# Nanobody substitutions against a GST N-terminal domain-containing protein

A tyrosine on a helix is the landmark of this site on the GST N-terminal domain-containing protein from Vibrio rumoiensis. An aspartate and small alanines share its helical surface, with strands and loops alongside. The binder was a nanobody (VHH). All structures and changes in binding described here came from computation, not experiment.

Target sequence: MQQCLYRAHWFKEHQNLNNSHSKEIPMANAKTEGLALYHFETCPYCQKVRRTMSELGLDIELRETRQNPAFREEQLAGGGKGQVPCLRIEKNGTVTWMYESDAIIDYLKAL

Starting nanobody: DVQLVESGGGLVQPGGSLRLSCAASESISSNDVMAWYRQGPGEQRELVAVILGESNTVYADSVKGRFTISRDNAKNMVYLLMSNLRPEDTAVYYCNRLGKGPWGQGTQVTVSS

This is the structural model for those sequences.
Amino acid sequence: MQQCLYRAHWFKEHQNLNNSHSKEIPMANAKTEGLALYHFETCPYCQKVRRTMSELGLDIELRETRQNPAFREEQLAGGGKGQVPCLRIEKNGTVTWMYESDAIIDYLKAL
Amino acid sequence: DVQLVESGGGLVQPGGSLRLSCAASESISSNDVMAWYRQGPGEQRELVAVILGESNTVYADSVKGRFTISRDNAKNMVYLLMSNLRPEDTAVYYCNRLGKGPWGQGTQVTVSS
Repeated sequence: MQQCLYRAHWFKEHQNLNNSHSKEIPMANAKTEGLALYHFETCPYCQKVRRTMSELGLDIELRETRQNPAFREEQLAGGGKGQVPCLRIEKNGTVTWMYESDAIIDYLKAL
Repeated sequence: DVQLVESGGGLVQPGGSLRLSCAASESISSNDVMAWYRQGPGEQRELVAVILGESNTVYADSVKGRFTISRDNAKNMVYLLMSNLRPEDTAVYYCNRLGKGPWGQGTQVTVSS
């Protein structure tokens, strides 16, 4: 099992400014509906997962936890751990927090 | 550390059905993601079915409509009902907590006339 354990920076000031710009959420295809990957750019295991997404043509929302501390707080509250990568799976009203890059890759390949 | 023991494999003709069972040595958390993997001759192990929580399921395209994963938490069991089996389903099948080792010996399914 492989994961990155990087300390999050203590950013209490994150960019949650509400403004009038349109929400830019790409339409997920049916395979990726309800999926979000919690990651940061330089994490090697996150890079492996993102590479798999690209190879499979999966368009999954990315939630960068070092630049946006609110995402790290969401991950800790929901999944109980701060390790990345973590795949959040919302399906039929139930949320699952899947850790471990190899497990995530296996799941994505089965979609 | 949970031990998972697979059973129910065998030799079956194309079009046939089998039910695989996975017995856990101790309670499986309802939050654990349970899965069936398979490994064909000379191939890498691949995920074929996943159950998230009690009833949310995901299947590999190659088995959709033919395989059904289920779980019985009261009995610490996970099942894979396989129907309309094809020769390409021949593999050793493994139950696992979504890729967390160690792997058991698995159960052999052979689909051949």

Residues are numbered sequentially along each chain, without an antibody numbering scheme. In the starting model, the target's tyrosine, Y107, lay against V50 and V58 of the nanobody's CDR2. From the framework, Y37 hydrogen-bonded to target D106, and L47 rested on target D106 and A110. CDR2 also reached target I89, K91 and N92, while CDR1 and CDR3 met at target M98.

Each mutant was made from the current lead, meaning the best design so far, and compared with it. Substitutions always refer to the nanobody.

## N56D

N56 in CDR2 lay against target K91 and hydrogen-bonded to its backbone and to target N92. With N56D, binding was predicted to weaken relative to the current lead, the starting design.

Aspartate still touched K91 but made neither hydrogen bond, and nanobody L52 picked up target T96. Asparagine can donate hydrogen bonds and a charged aspartate cannot, which probably mattered more than any attraction to the lysine.

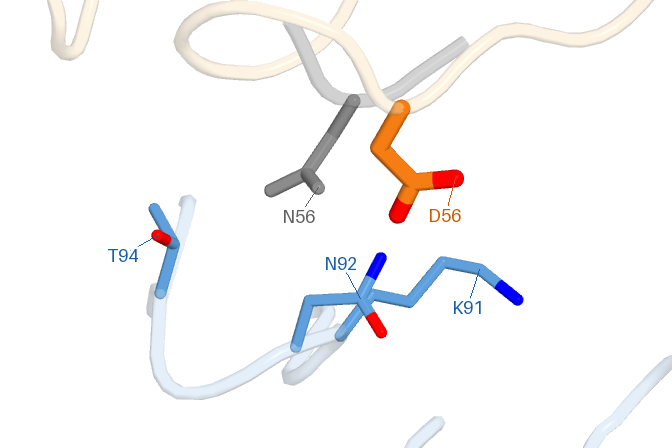
N56D near target K91, N92 and T94, with the old side chain in gray, the new one in orange and target residues in blue. Dashes in these pictures mark polar contacts in a single prediction; the text goes by what most predictions agree on, which may be fewer bonds.

## V58F

V58 in CDR2 sat against the target's Y107. The predicted effect of V58F on binding was strongly negative.

The mutant could not be placed reliably on the target. An aromatic partner for tyrosine can look attractive, but a space suited to valine may simply have been too small for a ring.

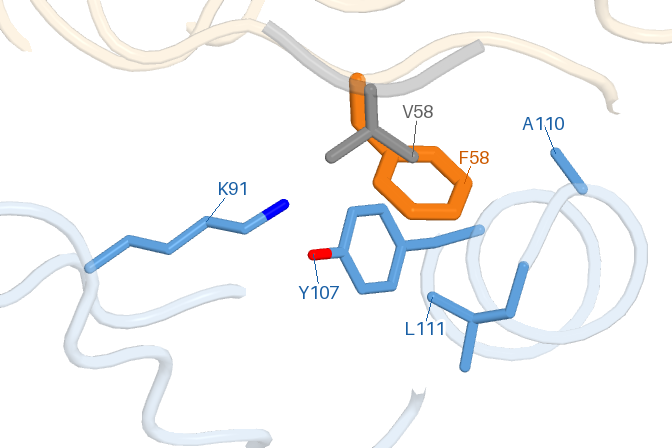
V58F with target K91, Y107, A110 and L111.

## K100D

K100 in CDR3 only grazed target M1. As for the consequences of K100D, predicted binding worsened sharply.

No dependable pose emerged, and so faint a contact does not explain why. The charge reversal may have disturbed CDR3 or been unfavorable near this acidic stretch of the target.

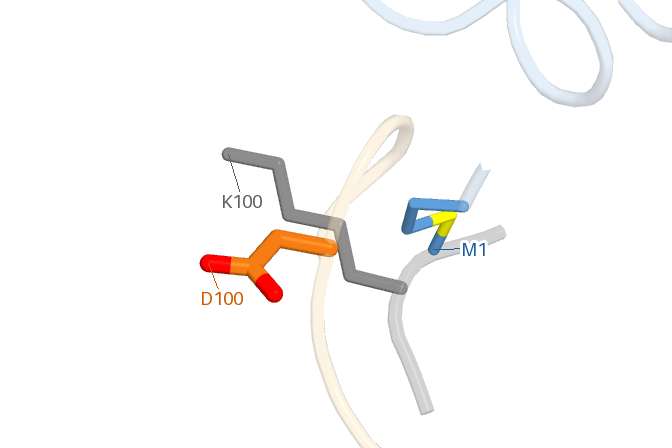
K100D laid onto the earlier design's pose, with target M1.

## Y59E

Y59 in CDR2 made only marginal contact with target A110. The prediction for Y59E was improved binding, and this mutant became the current lead.

Glutamate was just as peripheral to A110, so direct contacts do not account for the gain. An indirect effect on the neighboring CDR2 residues is one possibility.

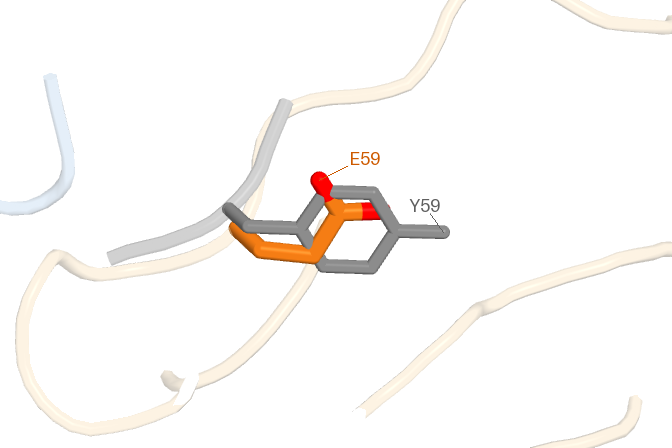
Y59E, with no target residue close enough to be drawn.

## L52Y

L52 in CDR2 rested on I89, in a target strand. The effect of L52Y on computed binding was severely negative.

The model offered no trustworthy arrangement of the complex. Leucine against isoleucine is a compact hydrophobic pairing, and the longer, rigid tyrosine probably did not fit in its place.

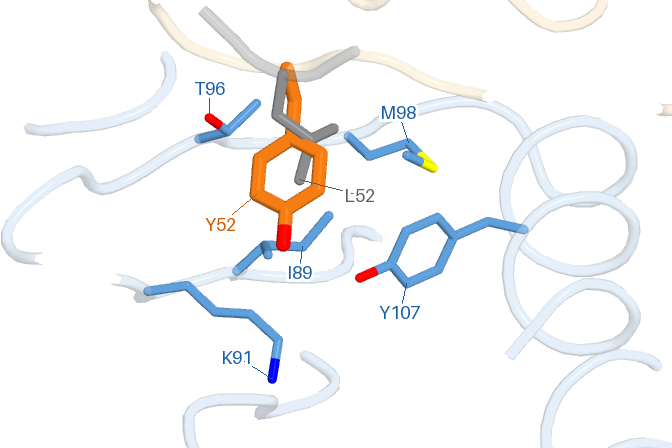
L52Y with target I89, K91, T96, M98 and Y107.

## L98M

L98 in CDR3 touched the target's own M98 and its A103. When L98M was modelled, binding improved, and the current lead became Y59E/L98M.

Methionine kept both partners. Its unbranched, flexible chain may have settled between them more comfortably while remaining hydrophobic. The gain came despite the loss of a salt bridge that the previous lead made between nanobody D61 and target K31.

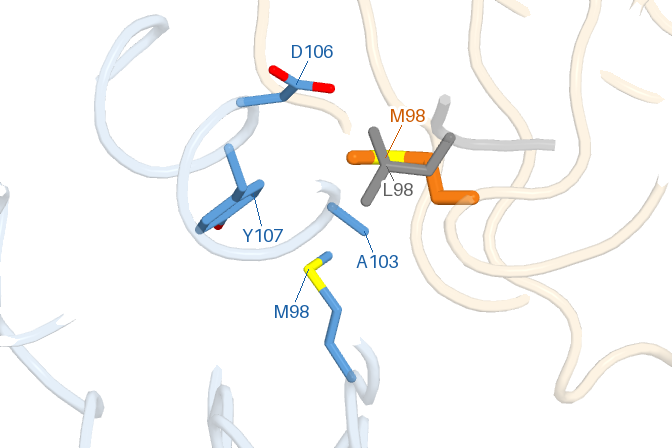
L98M with target M98, A103, D106 and Y107.

## V50K

V50 in CDR2 lay against target Y107. For V50K, the prediction was far weaker binding than for the current lead.

No convincing pose was found. Lysine would have put a long, charged side chain where a small nonpolar one met the ring, probably crowding the interface and burying a charge.

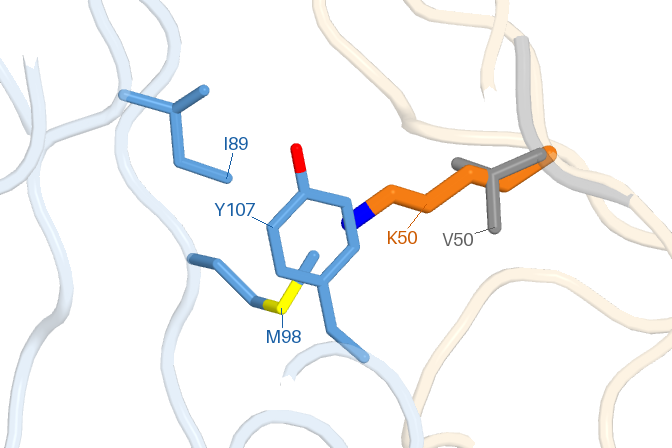
V50K laid onto the earlier design's pose, with target I89, M98 and Y107.

## V33E

In the current lead, V33 in CDR1 only brushed target T96 and M98. V33E had a large negative effect on predicted binding.

Glutamate pressed against T96, and the salt bridge from nanobody D61 to target K31 returned, but neither compensated. A likely cost was holding a carboxylate, without a positive partner, beside the hydrophobic patch around target M98.

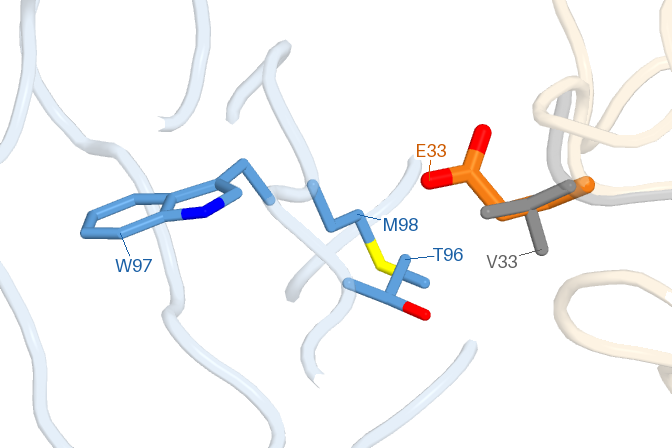
V33E with target T96, W97 and M98.

## L52R

This substitution replaced the leucine that met target I89 with arginine. Under L52R, modelled binding worsened greatly.

The complex had no reliable pose. Arginine is long and charged, a poor match for isoleucine, and the nearby target K91 may have repelled it. Like tyrosine, it also needed more room than leucine.

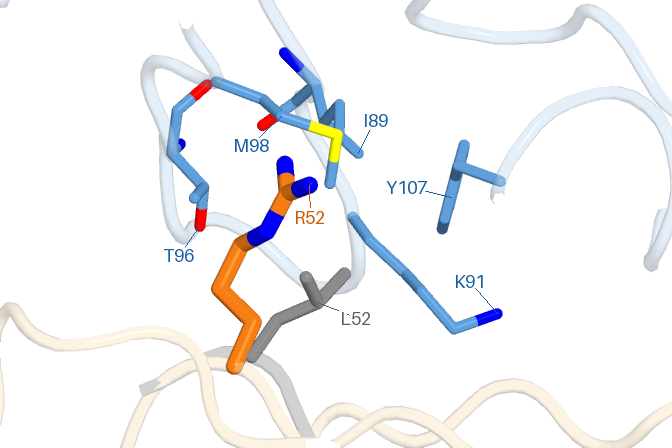
L52R laid onto the earlier design's pose, with target I89, K91, T96, M98 and Y107.

## V50T

Threonine has nearly the shape of V50, the valine beside target Y107. Binding of V50T was predicted to be weaker than that of the current lead.

The contact with Y107 survived, which points to the swap of a methyl for a hydroxyl as the cost. Together with V50K, this suggested that the position preferred a nonpolar side chain, with the bulky, charged one tolerated least.

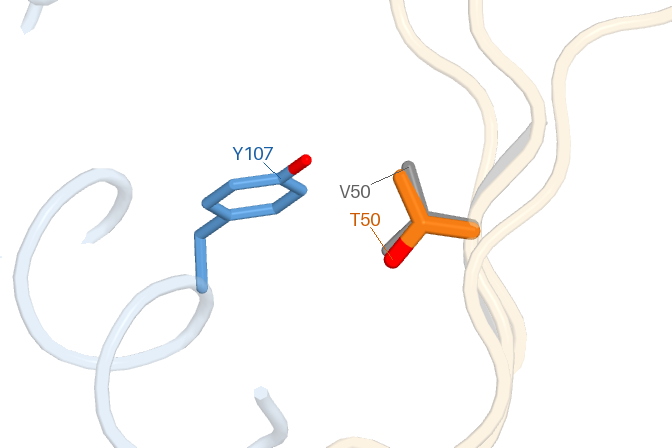
V50T with target Y107.

## M98F

The nanobody's M98 lay against target M98 and A103. The computed effect of M98F on binding was strongly negative.

Phenylalanine kept these contacts and also reached target D106 and Y107. Touching more residues need not mean fitting better: the rigid ring may have crowded the helix where methionine could bend.

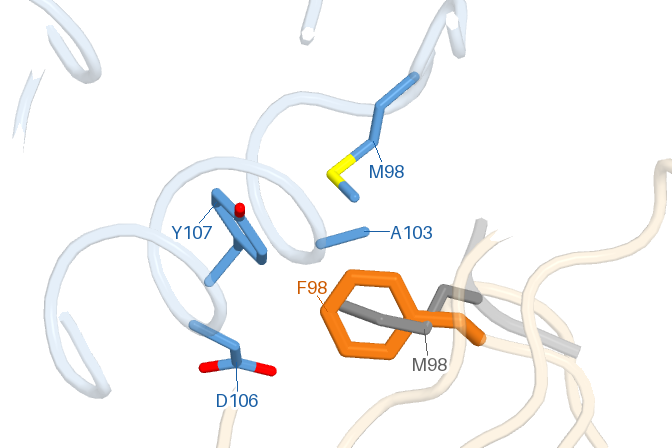
M98F with target M98, A103, D106 and Y107.

## K100S

In the current lead, K100 had no consistent contact with the target. With K100S, predicted binding held about level, and lysine was retained.

Serine just skimmed target M1. The positive charge therefore seemed dispensable, and the earlier K100D result more likely reflected adding aspartate than removing lysine.

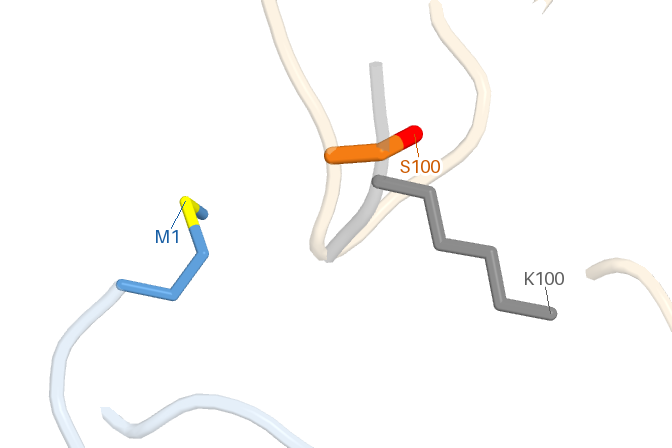
K100S with target M1.

## T57V

T57 in CDR2 lay at the fringe of target K91. T57V left predicted binding essentially unchanged relative to the current lead and was not carried forward.

Valine was equally remote from K91, so the hydroxyl apparently mattered little. The salt bridge between nanobody D61 and target K31 reappeared, again without a net benefit.

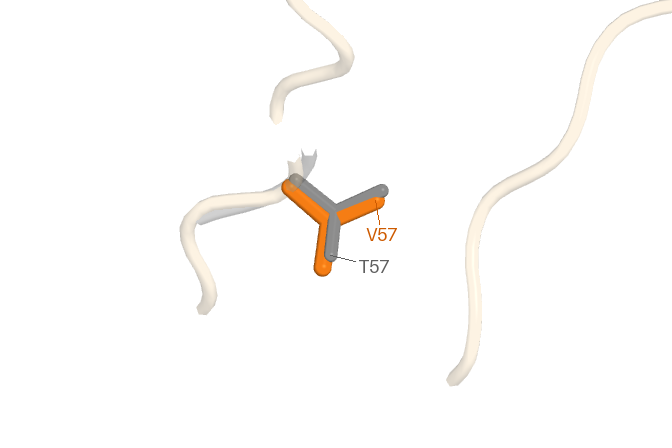
T57V, with no target residue near enough to be shown.

## L52I

Here L52, the partner of target I89, was exchanged for its isomer. The effect of L52I on predicted binding was negative.

Isoleucine touched both I89 and target Y107, but its neighbors shifted. Nanobody V58 left Y107 for target L111, and nanobody L47 lost target A110. Branching closer to the backbone may have nudged the binder out of its preferred seat on the helix.

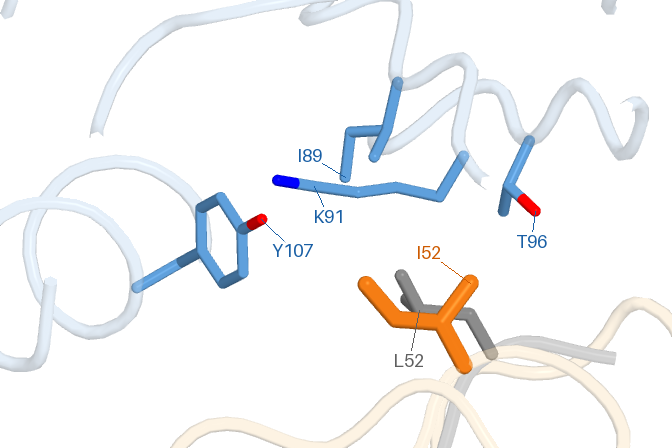
L52I with target I89, K91, T96 and Y107.

## E59I

E59, introduced earlier, hardly reached target A110. When E59I was modelled, binding held roughly steady, and the current lead kept its glutamate.

Isoleucine made similarly faint contact with A110. Since an acidic and a hydrophobic side chain did about equally well, the gain from Y59E may have come from removing tyrosine rather than adding charge.

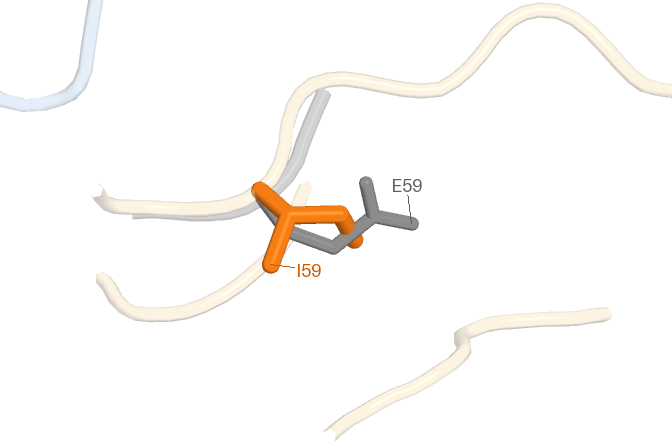
E59I, with no target residue within drawing range.

## N56Q

N56 touched target K91 and N92, with hydrogen bonds to the K91 backbone and to N92. N56Q was predicted to weaken binding relative to the current lead.

Glutamine still touched both and kept the bond to N92, but lost the one to the K91 backbone, as aspartate had. That bond probably required both an amide and asparagine's shorter reach.

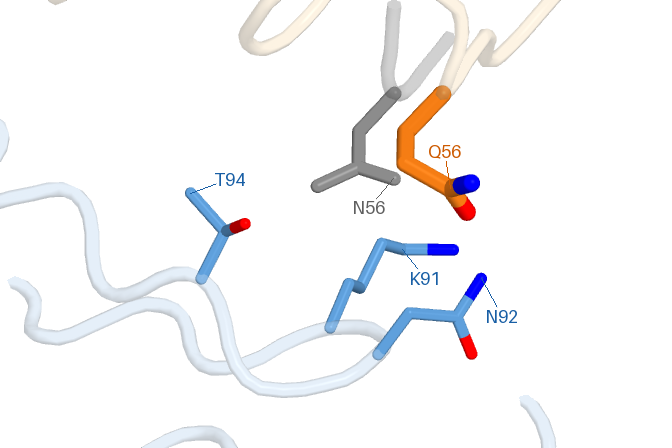
N56Q with target K91, N92 and T94.

## L52S

This mutant put a small polar residue in place of L52, which covered target I89. The modelled effect of L52S on binding was negative.

Serine met target T96 instead of I89. Nanobody N56 lost its hydrogen bonds to target K91 and N92, nanobody L47 lost target A110, and nanobody V58 gained target L111. Leucine thus seemed both to supply hydrophobic contact and to help position CDR2.

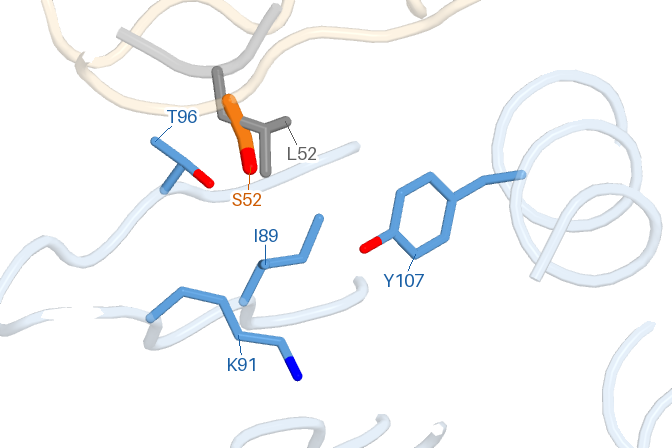
L52S with target I89, K91, T96 and Y107.

## M98E

Glutamate is similar in length to nanobody M98, which contacted target M98 and A103. With M98E, computed binding worsened sharply.

The mutant had no credible pose. A carboxylate would be costly to bury against those nonpolar side chains, and the nearby target D106 may have added repulsion.

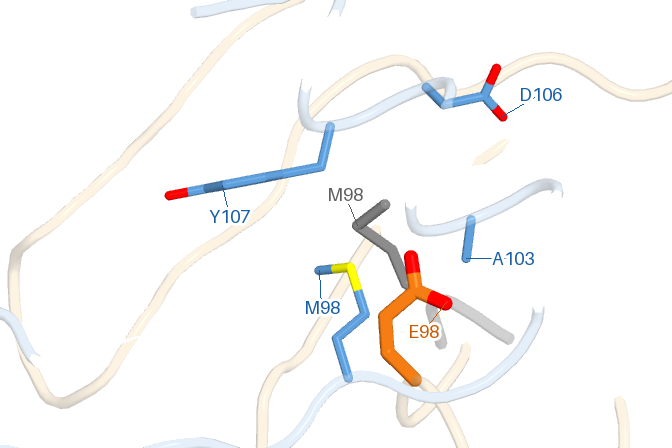
M98E with target M98, A103, D106 and Y107.

## L52P

Proline replaced L52, the CDR2 residue resting on target I89. The prediction for L52P was much weaker binding than for the current lead.

Proline touched I89 and target M98. However, nanobody N56 lost its hydrogen bonds to target K91 and N92, and nanobody M98 parted from target M98. Proline restricts the backbone and lacks an amide hydrogen, so it may have reshaped CDR2 and disturbed contacts beyond it.

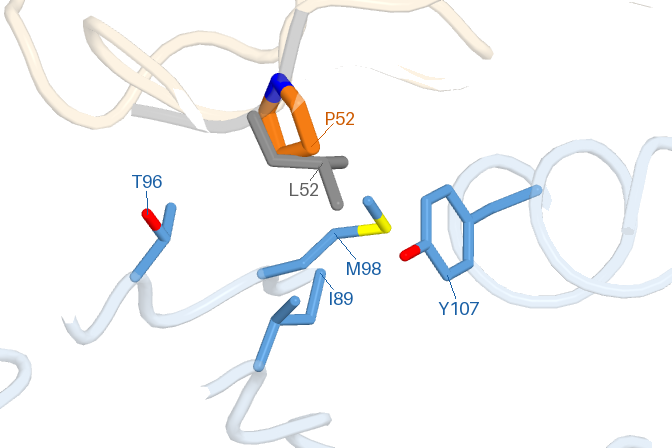
L52P with target I89, T96, M98 and Y107, the old binder laid onto the new pose.

## The resulting design

The best design overall was Y59E/L98M. It was predicted to bind far better than the starting nanobody, although its modelled interface was only moderately certain.

Final nanobody: DVQLVESGGGLVQPGGSLRLSCAASESISSNDVMAWYRQGPGEQRELVAVILGESNTVEADSVKGRFTISRDNAKNMVYLLMSNLRPEDTAVYYCNRMGKGPWGQGTQVTVSS

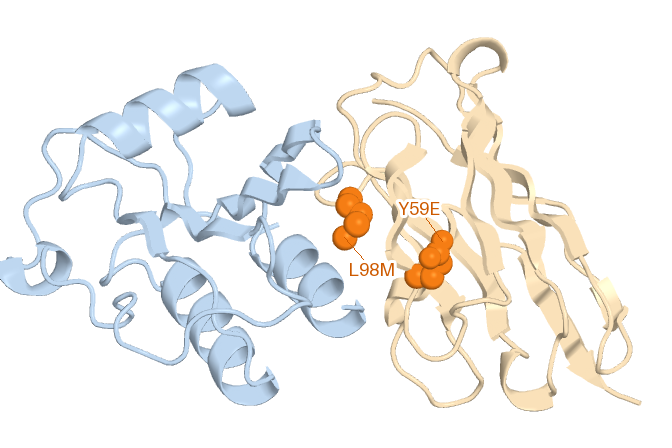
The whole final complex, with the target in pale blue, the binder in pale orange and the side chains that differ from the start as orange spheres.

## What this target wants from a binder

The predictions favored closely fitted aliphatic side chains on the target's hydrophobic surface: valines at nanobody positions 50 and 58 against Y107, leucine at 52 against I89, and methionine at 98 against target M98 and A103. At the polar edge, they favored asparagine at 56, hydrogen-bonded to the target's K91 backbone and N92. Framework Y37 and L47 engaged target D106, with L47 also on A110, but neither was varied.

The margins were more permissive. Predicted binding tolerated valine at nanobody position 57 and serine at 100, while glutamate or isoleucine at 59 appeared preferable to tyrosine. The salt bridge from nanobody D61 to target K31 was a poor guide to the outcome.

The predictions argued against aromatic rings at nanobody positions 52, 58 and 98, against the charged residues tried at 33, 50, 52, 56 and 98, and against aspartate at 100. They also disfavored serine or proline at 52. Even the conservative V50T, L52I and N56Q lowered predicted binding, so the core appeared to need a close match in both shape and polarity.